Changes to a minibinder against a Robiginitomaculum RNA-binding protein

The target is an RNA-binding protein from Robiginitomaculum sp.: MSEAEGSLRLDLWLYRTRFFKTRTLATAFAAKGKVRISRFGAVRRAKNGAAHVQADDVLTFAQKQRITMIKVLAMPERRGPATEAGQCYEPVEEKHV

Starting minibinder: SLYEKFEGMSYNGIMMYAFENLTDRQFAKFVKLVRRVYPKGDKEEFVREFVEILEENERELAQ

Predicted complex (target, then binder):
């Protein structure tokens, strides 16, 4: 069953964008209920990896005591190289370099 | 004061605090704050507005 082009399961998105090395790790992480999804000015906690993400969602979660807050730009169809993955989101908190 | 507490934290410290302690409603406002103010690099404005988010929820609950 194909995913809809406009959305993707949270665990697949996290895996395909290379935030997690395996889908199993992404699914386990998402199941902790500690990913917040901001959409249309409202925030919800994703219940597990089955929650869907879509473009313009802001995802917030913690890895290794670092907060990631990113805006979703695209739903990748595969786990590609890091450059391809990086095109699927942009950091909300990182603006300078 | 709340202002002094958070002004003494790093940005990451404030982000962690917000992630762990804000309600979903407060966090929605925090996301907007981050998007609007964080790129400016003005920590005083950031902390002032963050404290307003904390205090605004208290006022709403009191009604």
């Amino acid at each position: 069953m194909s995913e809809a082009e406009g959305s993707l399961r949270l665990d697949l998105w996290l895996y395909r964008t290379r935030f997690f090395k395996t889908r199993t790790l992404a699914t386990a992480f998402a199941a902790k209920g500690k990913v917040r999804i901001s959409r249309f000015g409202a925030v919800r906690r994703a219940k597990n990896g089955a929650a869907h993400v879509q473009a313009d969602d802001v995802l917030t979660f913690a890895q290794k005591q670092r907060i990631t807050m990113i805006k979703v730009l695209a739903m990748p169809e595969r786990r590609g190289p890091a450059t391809e993955a990086g095109q699927c989101y942009e950091p909300v908190e990182e603006k300078h370099v | 004061s709340l202002y002094e507490k958070f002004e003494g934290m790093s940005y990451n410290g404030i982000m962690m605090y917000a992630f762990e302690n804000l309600t979903d409603r407060q966090f929605a406002k925090f996301v907007k704050l981050v998007r609007r103010v964080y790129p400016k690099g003005d920590k005083e404005e950031f902390v002032r507005e963050f404290v307003e988010i904390l205090e605004e929820n208290e006022r709403e609950l009191a009604q």

All structures and shifts in binding here are predicted by a computational model, not measured.

1. Q: Would Y3F with G13E make the binder better? A: Probably not; predicted binding looks unchanged. Neither binder position, in helices 1 and 2 respectively, keeps a steady hold on the target before or after, which may be why the changes matter little. The starting design remains the parent sequence.

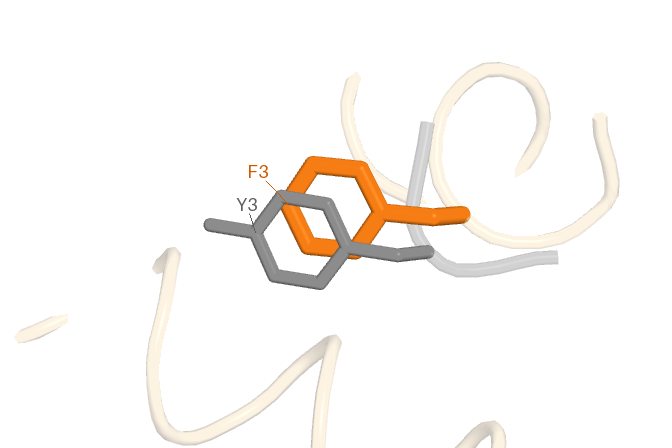
Y3F, with no target residue near enough to draw; close-ups show old side chains in gray, new ones in orange and target residues in blue. Dashes in these pictures mark polar contacts in a single prediction; only those that persist from model to model count as bonds in the text.

2. Q: What happens to binding in the V31L mutant? A: It is predicted to stay put. In helix 3, leucine keeps valine's contact with target Val58 and also reaches target Met69, but binder Phe27 loses Met69. This looks like an even trade of hydrophobic contacts, and valine stays.

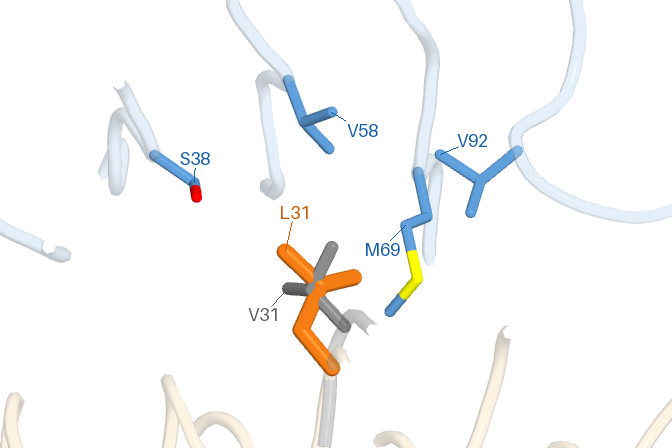
V31L beside target Ser38, Val58, Met69 and Val92.

3. Q: What does M16Y do to binding? A: It leaves predicted binding about the same. Binder Met16, in helix 2, rests against target Ile67; tyrosine does too, and adds target Gln65. The ring seems to fit without offering an advantage, and is not kept.

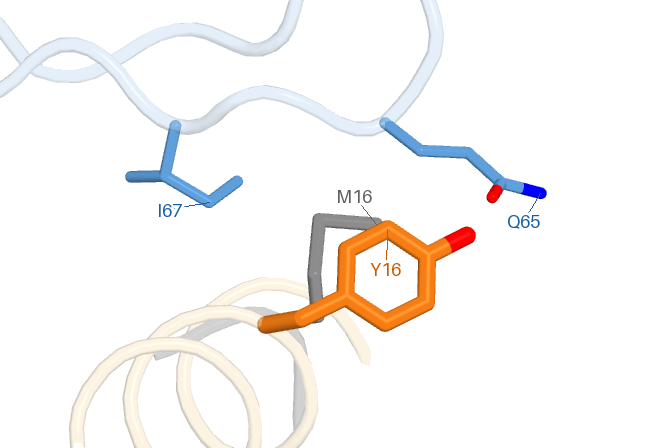
M16Y beside target Gln65 and Ile67.

4. Q: Would A18P with F27L improve the binder? A: Probably not; it looks far worse. Binder Ala18 only grazes target Arg36, whereas Phe27 lies against target Arg36, Val43, Thr60 and Met69. The mutant cannot be placed reliably on the target. Proline may disrupt helix 2, leucine may cover too little of the ring's site, or both.

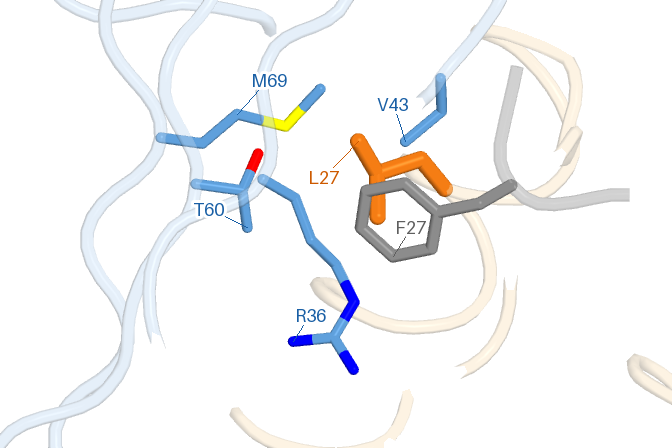
F27L among target Arg36, Val43, Thr60 and Met69.

5. Q: What happens to binding with R35K? A: It is predicted to go up. Binder Arg35, in helix 3, touches target Val92 but sits near target Lys71, another positive charge. Lysine only brushes target Val58 and Val92. Though still positive, it no longer crowds Lys71, which plausibly eases repulsion. This mutant becomes the parent sequence.

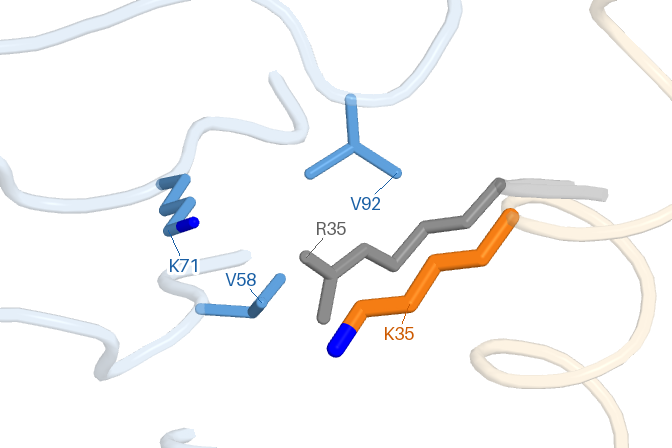
R35K near target Val58, Lys71 and Val92.

6. Q: How do F19L and F27N affect binding? A: They severely impair it in the model, leaving no dependable bound arrangement. Binder Phe19, in helix 2, had lain against target Lys34, Arg36, Thr60, Phe61 and Ile67, next to the patch under binder Phe27. Replacing both rings with smaller side chains, one polar, probably hollows out the interface.

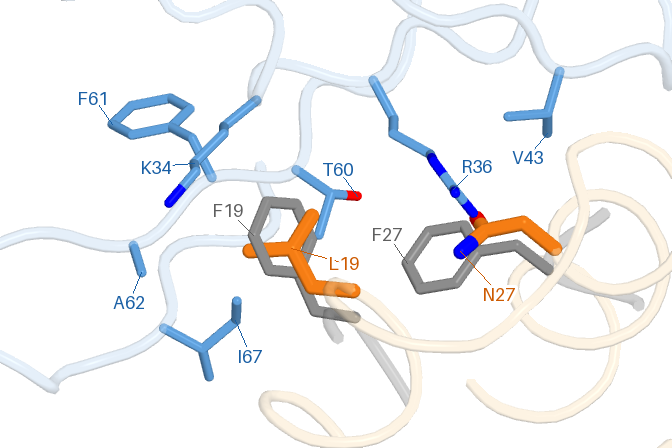
F19L and F27N with target residues including Arg36, Val43, Thr60 and Ile67.

7. Q: Would V31H make the binder better? A: Probably not; it looks far worse. Histidine keeps the contact with target Val58 and hydrogen-bonds to target Ser38, but binder Met16 and Phe19 lose packing against target Gln65 and Arg36, respectively. Since leucine is tolerated here, a rigid, polar ring may be the trouble.

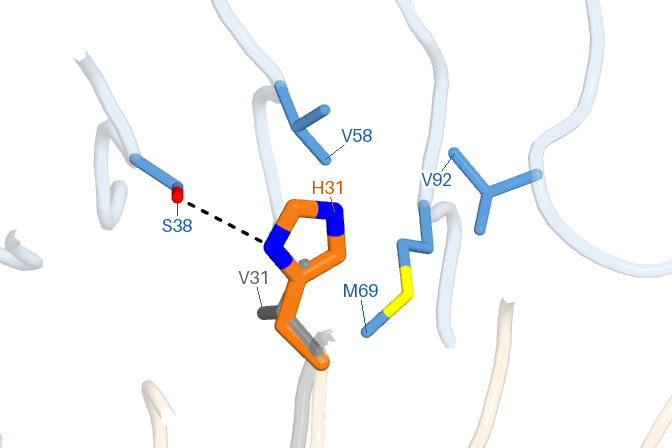
V31H beside target Ser38, Val58, Met69 and Val92.

8. Q: What happens to binding with Y38L and K40R? A: It is expected to rise. Late in helix 3, leucine gives up tyrosine's contact with target Glu93, and position 40 has no lasting partner either way. Elsewhere, binder Pro39 reaches Glu93, binder Val31 meets target Met69, and binder Phe19 gains a backbone hydrogen bond to target Arg45. The benefit may be indirect, and neither change can be credited alone. Both join the parent sequence.

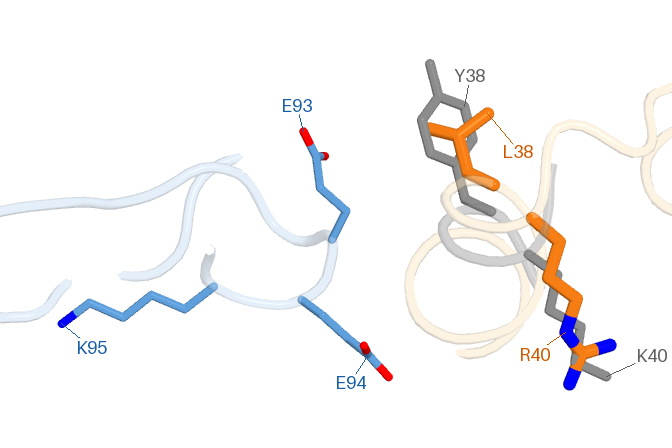
Y38L and K40R near target Glu93, Glu94 and Lys95.

9. Q: What do F19D and T23S do to binding? A: They greatly weaken predicted binding. Binder Asp19 keeps the backbone hydrogen bonds and forms a salt bridge with target Arg36, but of the ring's packing only that with target Ile67 survives. Binder loop position 23 skims Arg36 either way. The new charge pair apparently cannot replace a broad nonpolar surface.

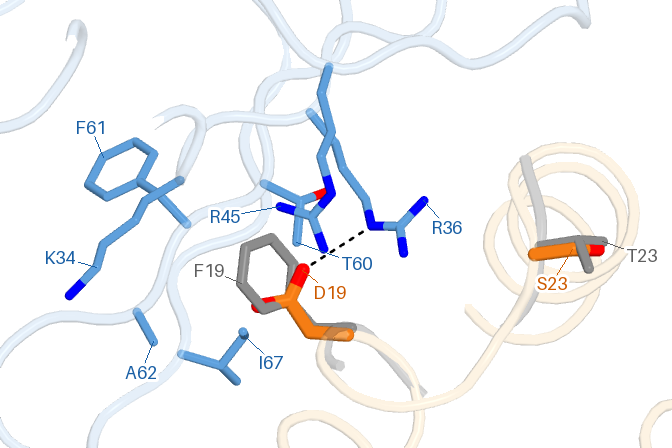
F19D and T23S with target residues including Arg36, Arg45 and Ile67.

10. Q: Would Y3F with D24N improve the binder? A: Probably not; it looks worse. At the start of helix 3, asparagine turns aspartate's salt bridge with target Arg36 into a hydrogen bond while still touching target Val43. Binder Phe19 loses its backbone bond to target Arg45, and binder position 3 stays off the interface. The altered polar contacts may contribute, but neither change is tested alone.

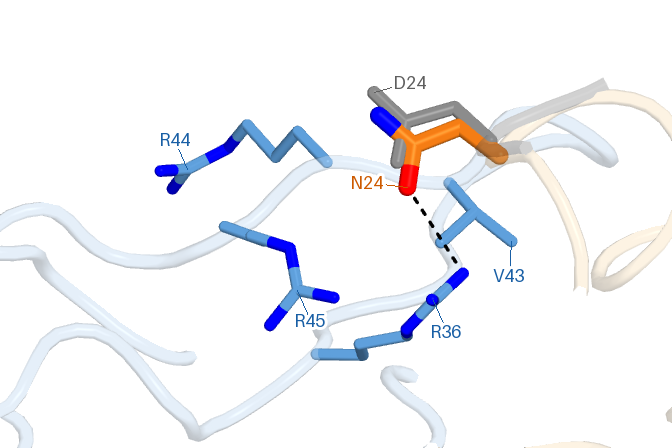
D24N beside target Arg36, Val43, Arg44 and Arg45.

11. Q: What happens to binding with L22Y and F30R? A: It is predicted to fall sharply, and the mutant's position on the target is uncertain. In the parent sequence, loop residue Leu22 makes a backbone hydrogen bond to target Arg36, and Phe30 in helix 3 leans on target Met69. A charge may suit that methionine poorly, or tyrosine may distort the loop.

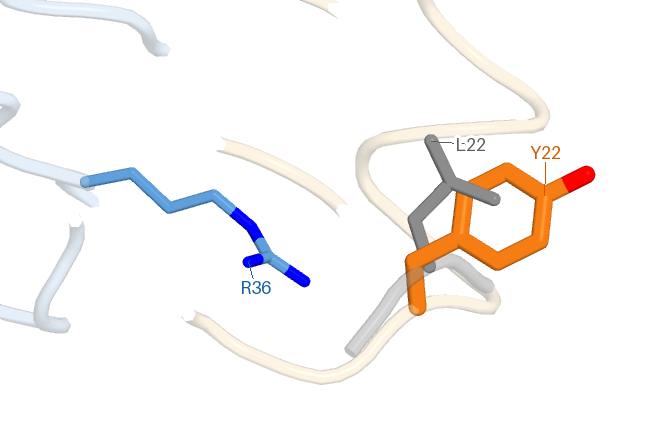
L22Y near target Arg36, with the mutant laid onto the parent sequence's pose.

12. Q: How do T23Q and F27W affect binding? A: They strongly impair modelled binding. Glutamine, like threonine, hardly reaches target Arg36, and tryptophan meets the same target residues as phenylalanine. However, binder Phe19 loses its packing on Arg36 and its bond to target Arg45, while binder Val31 loses target Met69. The larger ring may be pushing its neighbors out of place.

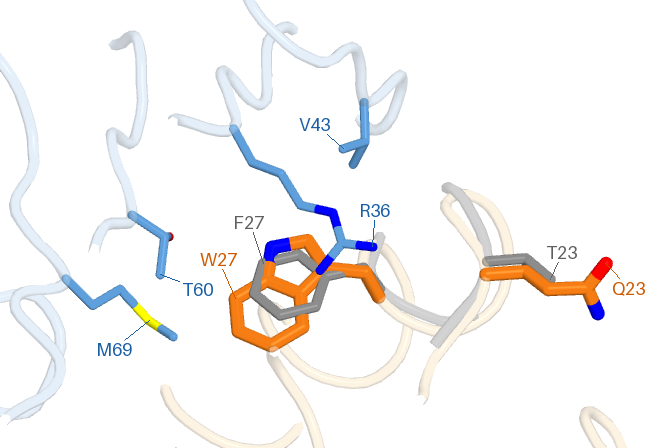
F27W and T23Q with target Arg36, Val43, Thr60 and Met69.

13. Q: Would F19A with R40K make the binder better? A: Probably not; it looks worse. Alanine retains only the backbone hydrogen bond to target Arg36, while binder position 40 still makes no stable contact. Losing all the ring's packing is the likelier cause, although the return to lysine could contribute.

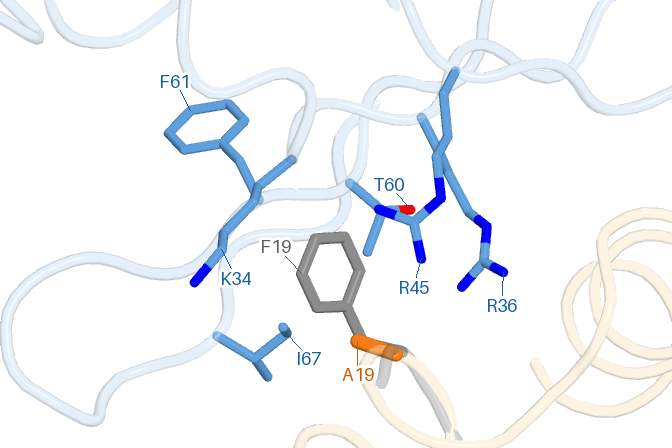
F19A with target residues including Lys34, Arg36, Thr60 and Phe61.

14. Q: What happens to binding with F19Y and K35M? A: It is predicted to go down. Tyrosine keeps most of the ring's packing and hydrogen-bonds to the backbone of target Lys34, but loses the bond to target Arg45. Methionine touches target Val92 as lysine does. Accommodating the hydroxyl may shift the binder, whose Met16, Val31 and Pro39 lose contacts as Asp24 and Ala28 gain them, but either change could be responsible.

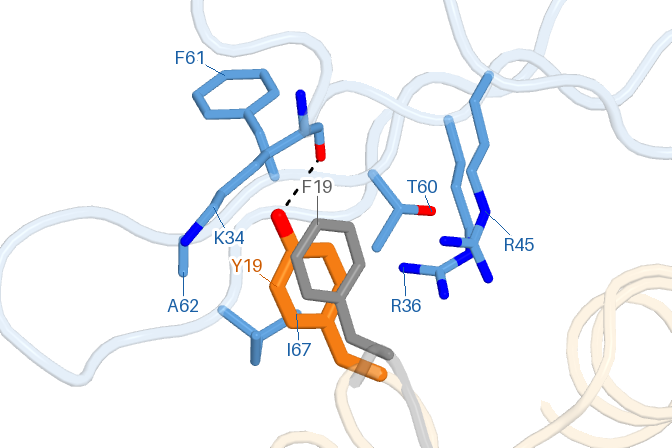
F19Y with target residues including Lys34, Arg36, Arg45 and Ala62.

15. Q: What do D24N and Q26G do to binding? A: They enhance predicted binding. Binder Asn24 stays against target Val43 without the salt bridge to target Arg36, and position 26 in helix 3 has no steady partner before or after. The contacts do not explain the gain. Since D24N fares worse alongside Y3F, the accompanying change seems to matter. D24N and Q26G both enter the parent sequence.

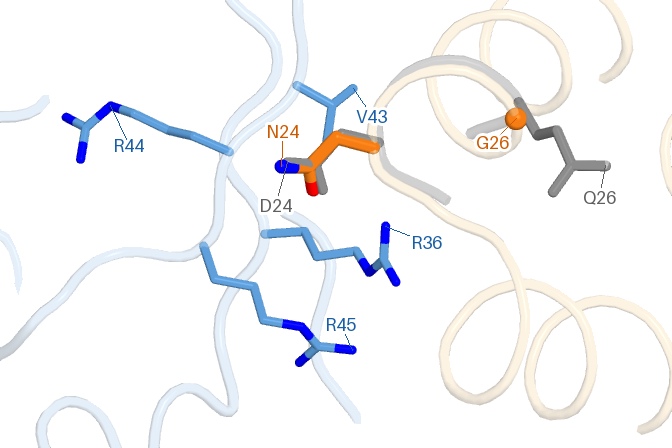
D24N and Q26G near target Arg36, Val43, Arg44 and Arg45.

16. Q: Would F19M with F27H improve the binder? A: Probably not; it looks far worse. Methionine loses target Phe61 and the backbone bond to target Arg45. Histidine hydrogen-bonds to target Thr60 but no longer reaches target Met69. Again, a new polar bond seems poor compensation for hydrophobic packing.

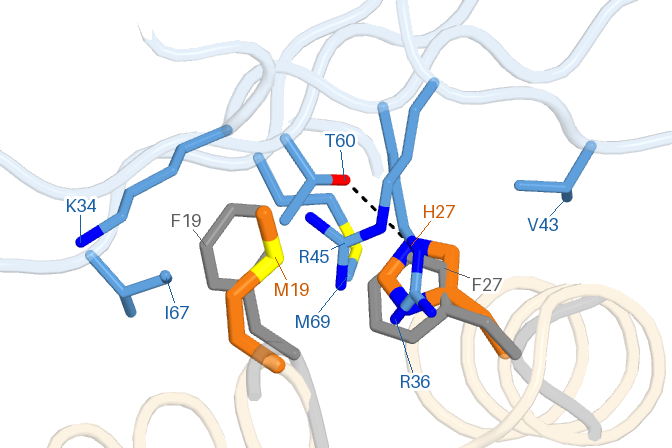
F19M and F27H with target residues including Arg36, Arg45, Thr60 and Met69.

17. Q: What happens to binding in the V34Y mutant? A: It is expected to drop. In helix 3, tyrosine keeps valine's contact with target Met69 and adds target Val92, but binder Pro39 comes off target Glu93. The extra bulk may displace the end of the helix, and valine stays.

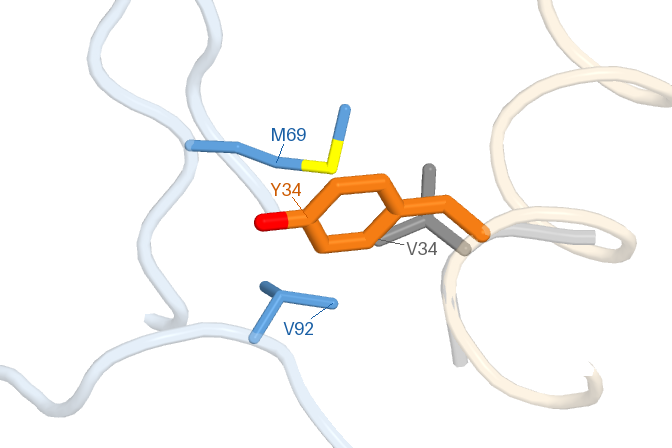
V34Y beside target Met69 and Val92.

The best design carries D24N, Q26G, R35K, Y38L and K40R, and is predicted to bind far better than the start: SLYEKFEGMSYNGIMMYAFENLTNRGFAKFVKLVKRVLPRGDKEEFVREFVEILEENERELAQ

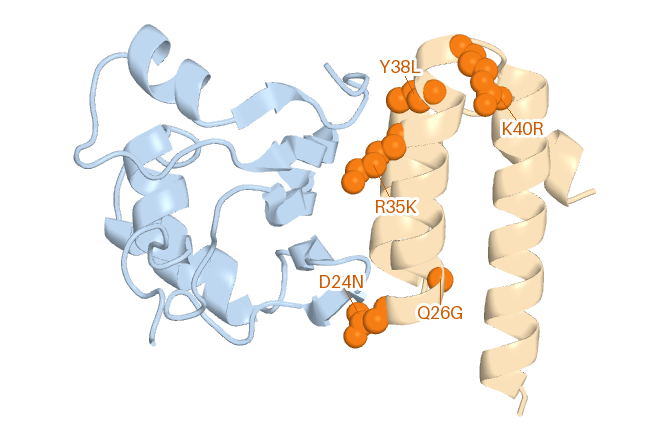
The final complex, with the target pale blue, the binder pale orange and side chains that differ from the start as orange spheres.

The predictions favor a binder with phenylalanine at both 19 and 27, covering the target's strands around Arg36, Thr60, Ile67 and Met69. Every mutant replacing either ring fares worse, though each carries a second change. Nonpolar binder residues Met15, Met16, Phe30, Val31 and Val34 extend that surface over target Ile67 and Met69. Backbone hydrogen bonds tie binder residues 19, 22 and 23 to target Arg36, and binder Asn12 bonds to the backbone of target Gln65 and Ile67.

At the binder's edges, the model prefers lysine to arginine at 35, near target Lys71, and favors Leu38 with Arg40 and Asn24 with Gly26 as pairs. It disfavors histidine at 31, tyrosine at 34 and, less certainly, proline at 18, tyrosine at 22 and arginine at 30. Above all, it argues against giving up central nonpolar packing for an extra hydrogen bond or salt bridge.